Nanobody design against a HEAT repeat protein from Azospirillaceae

Target sequence: MTTHGKDASAAALIEEFRTQVKRYFHADIMGNRRTMKACLPKMGNAVQALDTVAPEGRMALVPLLKDADDGVRVYAAAYLFGRLPEEARAVWDEVLAGSKHPSAYLNVVSFKIIADWKPDDFIKAFE

Starting nanobody, numbered sequentially along the chain: EVQLVESGGGVVQPGGSLRLSCAASGFTSSILAMYWYRQAAGIERELIASIFDDGNTYYVDSVKGRFTISRDNSENTMYLQMNSLRAEDTGLYYCAARRRPGYSIEDLEDQYWGQGTLVTVSS

The two are predicted to dock like this:
């Protein structure tokens, strides 16, 4: 059995994740809370499907820690925090230092608060 | 009960100034961020300025240098000083706020809105 089908499925799931994160941050800028809430389970579903489909599971998101989009980096780091906590925090610190995106900034401030105080709760929320 | 009440809207000529206020009440925890959104007729509402509890601010390019957001944390009041007003600044201005999370991810979804205050810039 070849891995081509699994590789194509993993690539589609990564693209779905990126799409839903970008949609989430756009909806936030527009004040569209309903769309924001609809995007969150779609992000999580894509990551959970990666854990089943991709040979490295959600570690397939690691290249997104260098994505051009601030929001994509922020959420990829969130879903990777349980596996790569220091790398995730480094991404968030970078976004705080350089981001001009108010929604990405808000998410990082909140994520750092929760991850610092209740890391197990953070990991569970992004499992 | 959480309330945000905007005031200070009105009619002004191009080049004029207005100062909007947003008074927040009923919050049981600190307010992490406060926002001004603007909605012109027939257009989707847009974020125009933000201020965080650490003093960090954001402005869209179309208002940079003309608008100044500020907040008085002791009174939970936010202000928008609008100078050099233009016809395209006409619209309904909404205040919004987010509380600091209480160590729960669910708190990230809570955003509170005011009713809006109308600004009309016309000759």
């Amino acid at each position: 059995m070849t891995t081509h089908g699994k590789d194509a499925s993993a690539a589609a799931l990564i693209e779905e994740f990126r799409t839903q994160v970008k949609r989430y941050f756009h909806a936030d800028i527009m004040g569209n809370r309903r769309t924001m809430k609809a995007c969150l389970p779609k992000m999580g579903n894509a990551v959970q499907a990666l854990d089943t489909v991709a040979p490295e599971g959600r570690m397939a998101l690691v290249p997104l820690l260098k994505d051009a989009d601030d929001g994509v980096r922020v959420y990829a780091a969130a879903y990777l925090f349980g596996r790569l906590p220091e790398e995730a925090r480094a991404v968030w610190d970078e976004v705080l230092a350089g981001s001009k995106h108010p929604s990405a900034y808000l998410n990082v401030v909140s994520f750092k608060i929760i991850a610092d105080w209740k890391p197990d709760d953070f990991i569970k929320a992004f499992e | 009960e959480v309330q945000l009440v905007e005031s200070g809207g009105g009619v002004v000529q191009p080049g004029g100034s207005l100062r909007l206020s947003c008074a927040a009440s009923g919050f049981t925890s600190s307010i992490l961020a406060m926002y001004w959104y603007r909605q012109a007729a027939g257009i989707e509402r847009e974020l125009i300025a933000s201020i965080f509890d650490d003093g960090n601010t954001y402005y869209v390019d179309s208002v940079k240098g003309r608008f100044t957001i500020s907040r008085d944390n002791s009174e939970n009041t936010m202000y928008l000083q609008m100078n050099s007003l233009r016809a395209e600044d006409t619209g309904l201005y909404y205040c919004a706020a987010r509380r600091r999370p209480g160590y729960s991810i669910e708190d990230l979804e809570d955003q509170y809105w005011g009713q809006g205050t109308l600004v009309t810039v016309s000759s």

Every structure and outcome here is a prediction model's view of the interface, and none is a laboratory measurement.

Mutant 1. Two changes go into the binder's CDR3 loop, Arg100 to Asp and Tyr103 to Asp. In the starting design, which serves as the parent, Arg100 rests on target Ile113, and Tyr103 lies against target Trp117 and Lys118. With these changes, the binder may well bind the target far less avidly, and both are dropped. The mutant cannot be placed reliably on the target, so there are no new contacts to read. Two carboxylates may be costly to strip of water beside a largely nonpolar surface, but the effect cannot be assigned to either one.

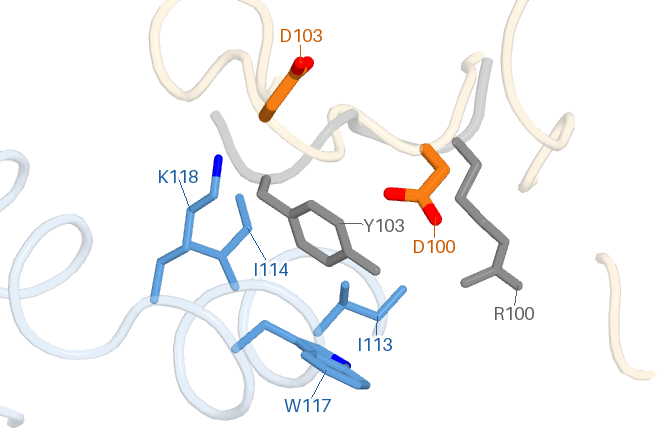
Arg100 to Asp and Tyr103 to Asp, with old side chains in gray, new ones in orange, and target Ile113, Ile114, Trp117 and Lys118 in blue. These views use one predicted model apiece and draw its polar contacts as dashes; a bond that most other predictions lack is treated as absent in the text.

Mutant 2. The change is Leu108 to Trp in CDR3, where the leucine sits against Ser110 and Phe111 on a target helix. The likely effect is that binding gets weaker, so the parent stays. The tryptophan touches target Phe111 and Ile114. Next door, binder Glu109 gains a hydrogen bond to target Tyr24 but loses contact with target Lys37. The indole is probably too bulky to fit here without disturbing the loop.

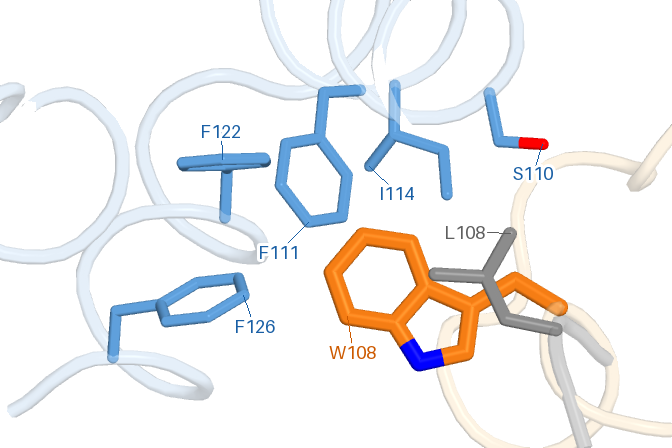
Leu108 to Trp, with target Ser110, Phe111, Ile114, Phe122 and Phe126.

Mutant 3. Asp54 to Gln in CDR2 is paired with Leu108 to Tyr in CDR3. Asp54 hydrogen-bonds to target Tyr105, and Leu108 contacts target Ser110 and Phe111. In this mutant, the interaction with the target is predicted to weaken, and neither change is kept. Gln54 only grazes Tyr105, while Tyr108 keeps the leucine's partners and adds a hydrogen bond to target Tyr75. Elsewhere, binder Leu47, Pro101 and Glu109 lose contact with target Pro102, Ile113 and Lys37, respectively. These scattered losses suggest a shift in how the binder sits, which either change could cause.

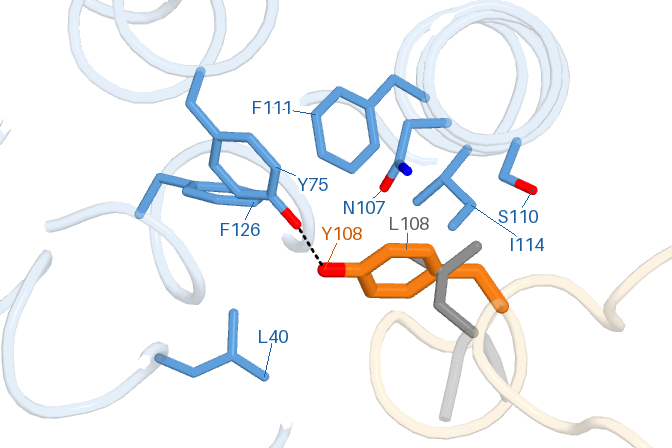
Leu108 to Tyr, with nearby target residues including Tyr75, Ser110 and Phe111.

Mutant 4. Both changes are in CDR2, Phe52 to Gln and Asp54 to Asn. Phe52 lies against target Tyr105 and Leu106, and Asp54 hydrogen-bonds to that same tyrosine. With this pair, the binder is expected to bind about as before, and the parent is retained. Gln52 and Asn54 both touch Tyr105. Binder Asp53 now supplies a hydrogen bond to it, and binder Ala33 meets Leu106, so neighbors appear to make up for what is removed. Farther away, binder Glu44 loses target Met30 and binder Glu109 loses target Leu40.

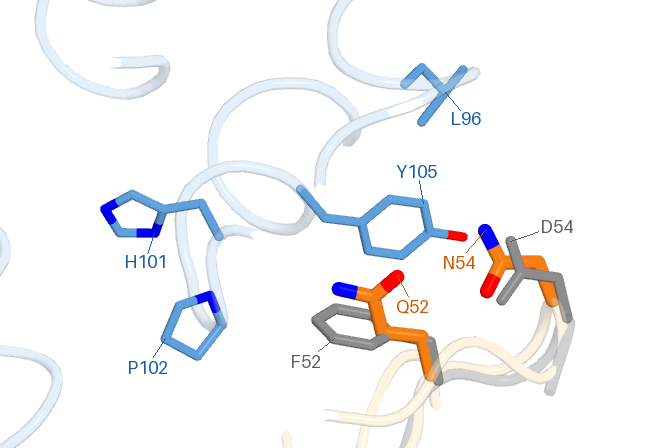
Phe52 to Gln and Asp54 to Asn, with the old binder overlaid on the new pose near target Leu96, His101, Pro102 and Tyr105.

Mutant 5. The change is Tyr103 to Ser, replacing the CDR3 ring that leans on target Trp117 and Lys118. The likely effect is that binding gets stronger, and this mutant becomes the parent. Ser103 keeps the contact with Lys118 and gives up Trp117, so the contacts alone do not explain the gain. One possibility is that a small, uncharged side chain lets the loop settle more comfortably against the target.

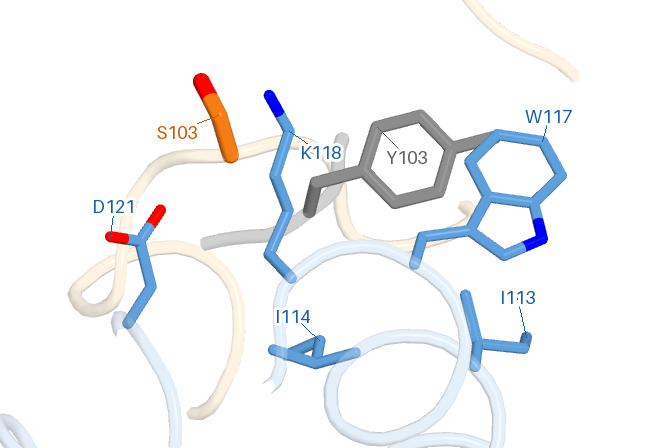
Tyr103 to Ser, with target Ile113, Ile114, Trp117, Lys118 and Asp121.

Mutant 6. Tyr35 to Phe removes the hydroxyl from a CDR1 residue that only brushes target Leu106. In this mutant, the modelled interaction is essentially preserved, and the change is not carried forward. Phe35 makes fuller contact with Leu106, as suits a nonpolar ring beside a leucine. Neither the hydroxyl nor the added contact seems to count for much.

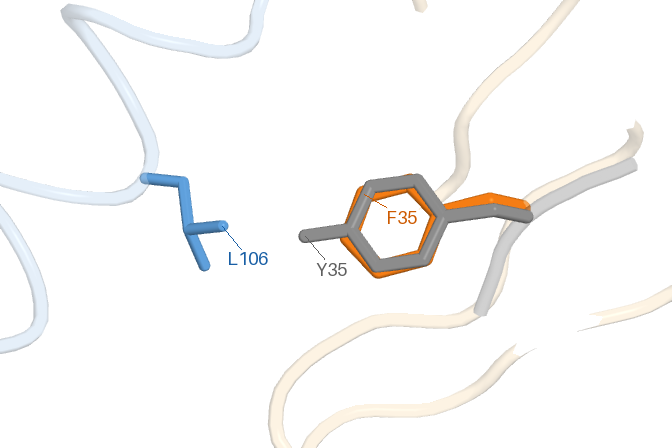
Tyr35 to Phe, beside target Leu106.

Mutant 7. Leu108 to Tyr now comes alone. In the current parent, this CDR3 leucine nestles against target Ser110, Phe111 and Ile114. With tyrosine here, the binder is predicted to bind less avidly, so leucine stays. Tyr108 touches target Leu106, Asn107 and Ser110 and hydrogen-bonds to Asn107, but leaves Phe111 and Ile114. Taken with the earlier tryptophan and tyrosine mutants, this suggests that the site fits a branched aliphatic side chain better than a large aromatic one, even when the ring brings a hydrogen bond.

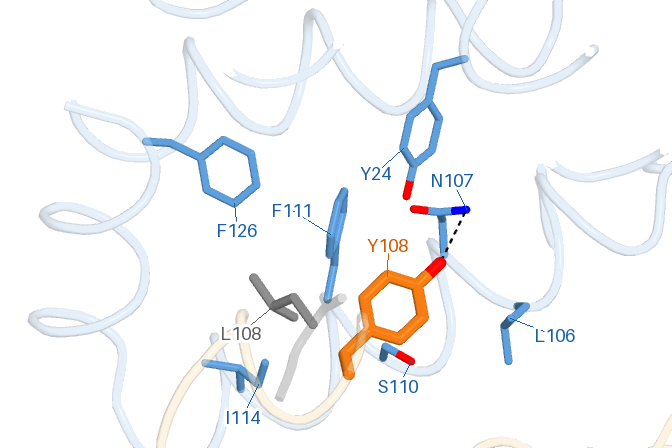
Leu108 to Tyr, with target residues including Leu106, Asn107, Ser110, Phe111 and Ile114.

Mutant 8. The change is Tyr58 to Phe in CDR2, where the tyrosine rests on target Pro102. The expected effect is that binding gets stronger, and Phe58 joins Ser103 in the parent. The ring keeps Pro102 and also reaches target Lys100, His101 and Tyr105, where a loop runs into a helix. Without a hydroxyl that needs water or a polar partner, it can probably lie closer to this surface.

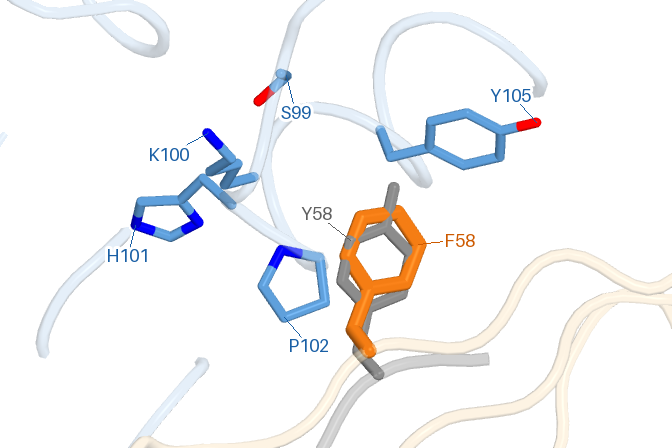
Tyr58 to Phe, with target Ser99, Lys100, His101, Pro102 and Tyr105.

Mutant 9. Phe58 to Ile puts a branched side chain in place of the CDR2 ring that spans target Lys100, His101, Pro102 and Tyr105. In this mutant, the computed interaction is weakened, and the parent keeps phenylalanine. Ile58 holds on to Lys100, Pro102 and Tyr105 but misses His101. Being nonpolar is apparently only part of the requirement, with the ring's reach and flat face also contributing.

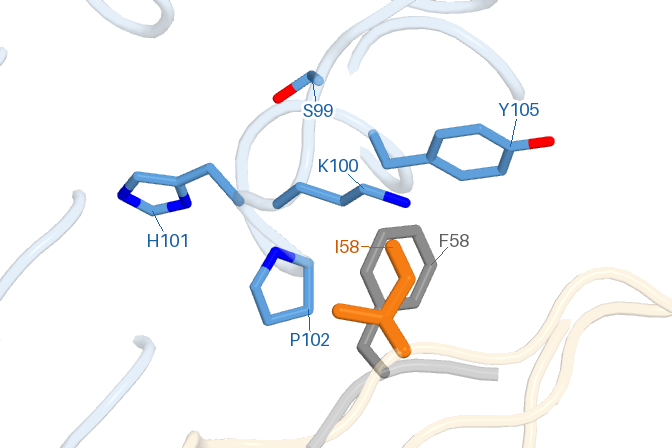
Phe58 to Ile, beside target Ser99 through Pro102 and Tyr105.

Mutant 10. Glu109 to Asp shortens an acidic side chain in CDR3. The glutamate lies along target Lys37 and Leu40, and its backbone hydrogen-bonds to target Arg33. With aspartate, the binder is predicted to bind much as before, and the parent is unchanged. Asp109 keeps the backbone bond and trades Lys37 and Leu40 for contact and a hydrogen bond with target Tyr24. The gain and the loss plausibly cancel.

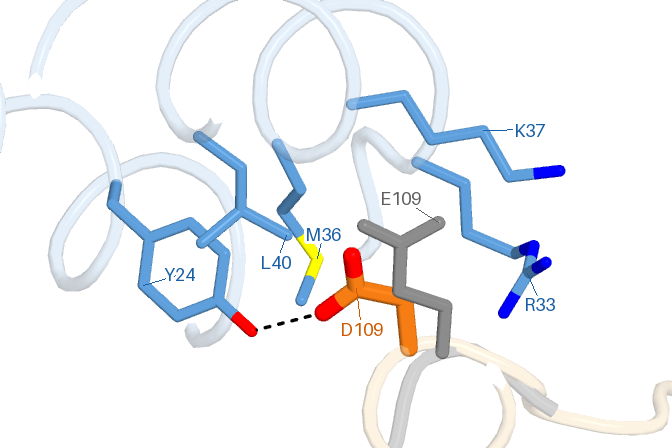
Glu109 to Asp, with target Tyr24, Arg33, Met36, Lys37 and Leu40.

Mutant 11. The change is Gly102 to Glu, at a CDR3 position that skims target Ile114 and Trp117. The likely effect is that binding gets neither stronger nor weaker, so glycine remains. Glu102 makes only glancing contact with Trp117. Its carboxylate probably stays in water, where a charge costs little and adds little.

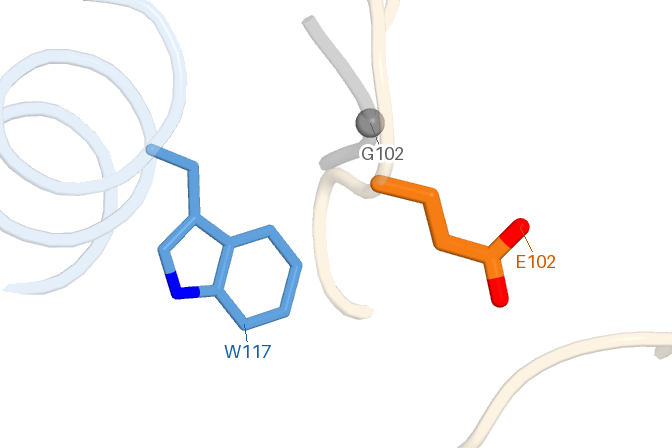
Gly102 to Glu, near target Trp117.

Mutant 12. Ile105 to Val trims a carbon from a CDR3 residue that contacts target Phe122, Ala125 and Phe126. In this mutant, the predicted interaction holds about steady, and the parent keeps isoleucine. Val105 still meets Ala125 and Phe126, and touches target Ile114 in place of Phe122. This hydrophobic patch seems to accept either branched side chain.

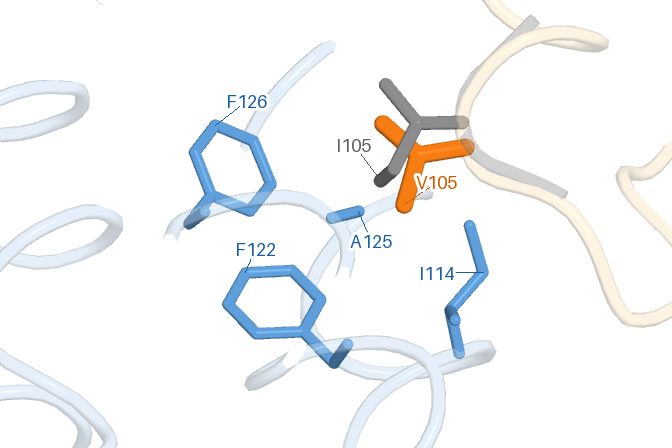
Ile105 to Val, with target Ile114, Phe122, Ala125 and Phe126.

Mutant 13. Phe58 to Asn places a small amide in CDR2, where the parent's ring covers target Lys100, His101, Pro102 and Tyr105. With asparagine, the binder is expected to bind far less avidly, and the change is discarded. Asn58 hydrogen-bonds to the backbone of Lys100 and touches Pro102, but loses His101 and Tyr105. The polar bond apparently cannot replace broad packing. Of the residues seen here, only phenylalanine is both aromatic and wholly nonpolar, which may be why it is favored.

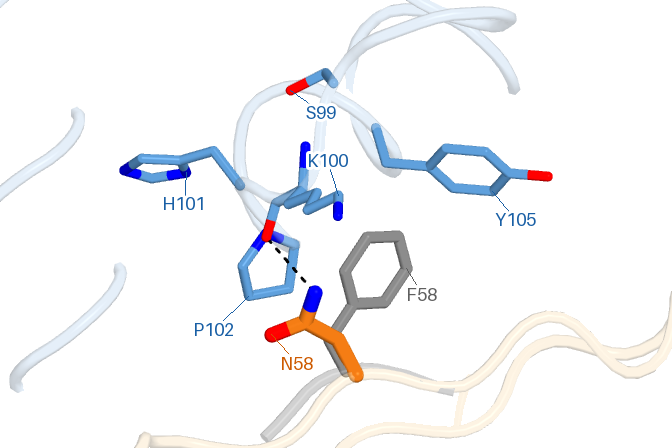
Phe58 to Asn, with target Ser99, Lys100, His101, Pro102 and Tyr105.

Mutant 14. The change is Pro101 to Asn in CDR3, where the proline sits on the helix face formed by target Ser110, Ile113 and Ile114. The likely effect is that binding gets much weaker, so proline stays. Asn101 has only marginal contact with Ile114. Binder Ser103 loses target Lys118, and in the binder's framework Tyr37 loses its hydrogen bond to the backbone of target Asp28. Binder Leu47 also leaves target Pro102, which binder Phe52 now touches. Proline probably supplies both a nonpolar surface and a rigid backbone that helps position the rest of the interface.

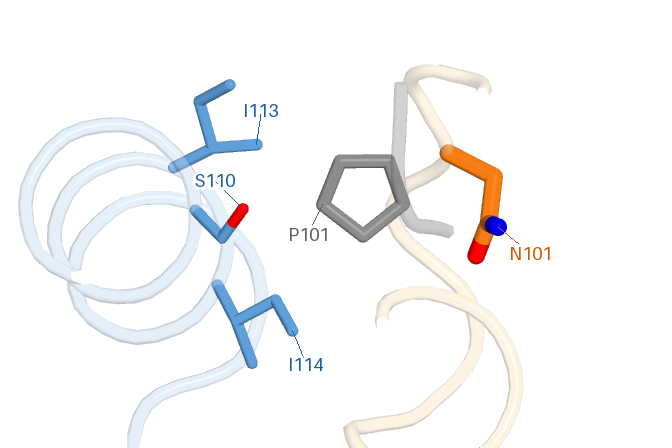
Pro101 to Asn, with target Ser110, Ile113 and Ile114.

Mutant 15. Tyr35 to Phe in CDR1 is combined with Glu109 to Tyr in CDR3. Tyr35 lightly touches target Leu106, while Glu109 contacts target Lys37 and Leu40 and bonds through its backbone to target Arg33. In this mutant, the modelled interaction is strengthened, and both changes pass into the parent. Phe35 only brushes Leu106, whereas Tyr109 lies against Arg33, Lys37 and Leu40. Binder Asp110 gains a salt bridge to Arg33, which no longer sits near the like charge of binder Arg98 or touches binder Gln111. Binder Ser103 gains a hydrogen bond to target Asp121 and binder Leu108 reaches target Phe126, though binder Ile105 loses target Phe122. Phe35 alone is neutral in an earlier parent, so Tyr109 is the likelier contributor, perhaps by covering the nonpolar stems of the arginine and lysine. It is not tested alone, however, and a joint effect remains possible.

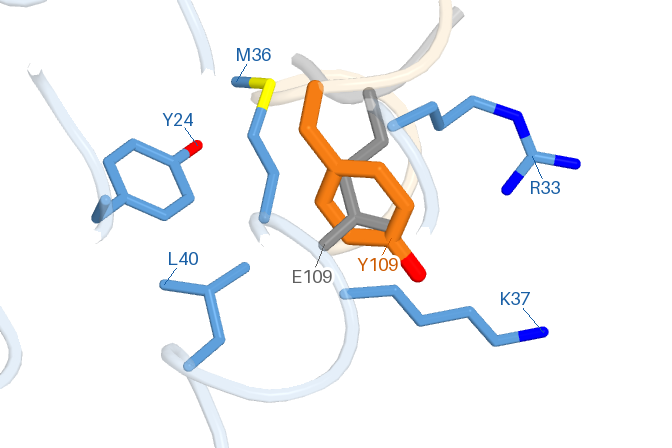
Glu109 to Tyr, with target Tyr24, Arg33, Met36, Lys37 and Leu40.

Mutant 16. The change is Asn56 to Pro in CDR2, where the asparagine both touches and hydrogen-bonds to target Tyr105. With proline, the binder is predicted to bind about as well as before, and the parent stands. Pro56 keeps the contact without the hydrogen bond. That bond seems dispensable, perhaps because other CDR2 residues also engage Tyr105.

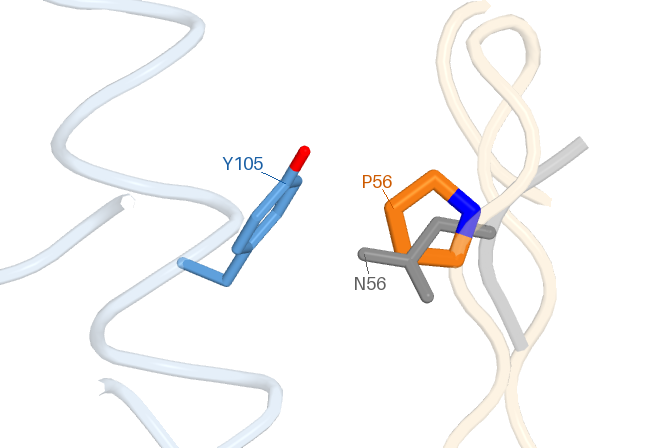
Asn56 to Pro, beside target Tyr105.

The best design overall is mutant 15, which carries Tyr35 to Phe, Tyr58 to Phe, Tyr103 to Ser and Glu109 to Tyr. It is predicted to bind far better than the starting nanobody, and its interface is modelled with confidence.

Final sequence: EVQLVESGGGVVQPGGSLRLSCAASGFTSSILAMFWYRQAAGIERELIASIFDDGNTFYVDSVKGRFTISRDNSENTMYLQMNSLRAEDTGLYYCAARRRPGSSIEDLYDQYWGQGTLVTVSS

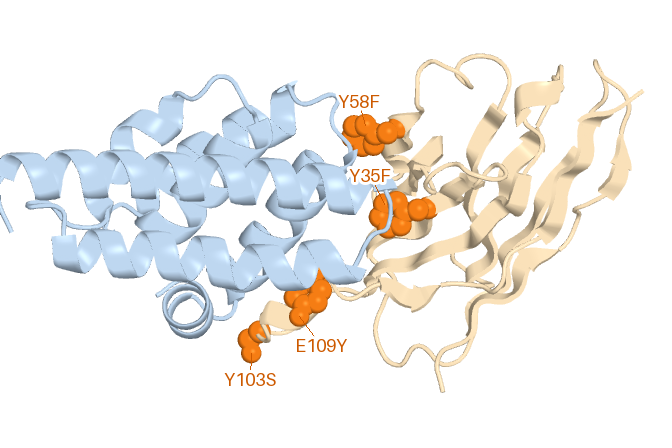
The whole final complex, with the target in pale blue, the binder in pale orange and the side chains that differ from the start as orange spheres.

The predictions favor a binder whose CDR3 covers the target's hydrophobic helical surface with compact nonpolar side chains. Pro101 lies on target Ser110, Ile113 and Ile114, and Leu108 on target Phe111, Ile114 and Phe126. At binder position 103, a small polar serine is preferred to tyrosine beside target Lys118 and Asp121. Tyrosine at 109, seen only together with Phe35, suits target Arg33, Lys37 and Leu40. In CDR2, position 58 does best with a flat, nonpolar phenylalanine against target Lys100, His101, Pro102 and Tyr105.

Around these positions, the final model has salt bridges from binder Arg98 to target Asp28 and from binder Asp110 to target Arg33. Framework residues Tyr37, Arg45 and Leu47 hydrogen-bond to the target backbone at Asp28, Gly31 and Ile29, respectively. None of these binder residues is varied, so their importance is inferred from the structure alone. Binder positions 56, 102 and 105 tolerate the substitutions tried, as do 52 and 54 when changed together.

The predictions argue against large aromatics at binder position 108, isoleucine or especially asparagine at 58, asparagine in place of Pro101, and paired aspartates at 100 and 103. At 58 and 108 in particular, they favor a well-fitted nonpolar side chain over one that gains a hydrogen bond at the expense of that fit.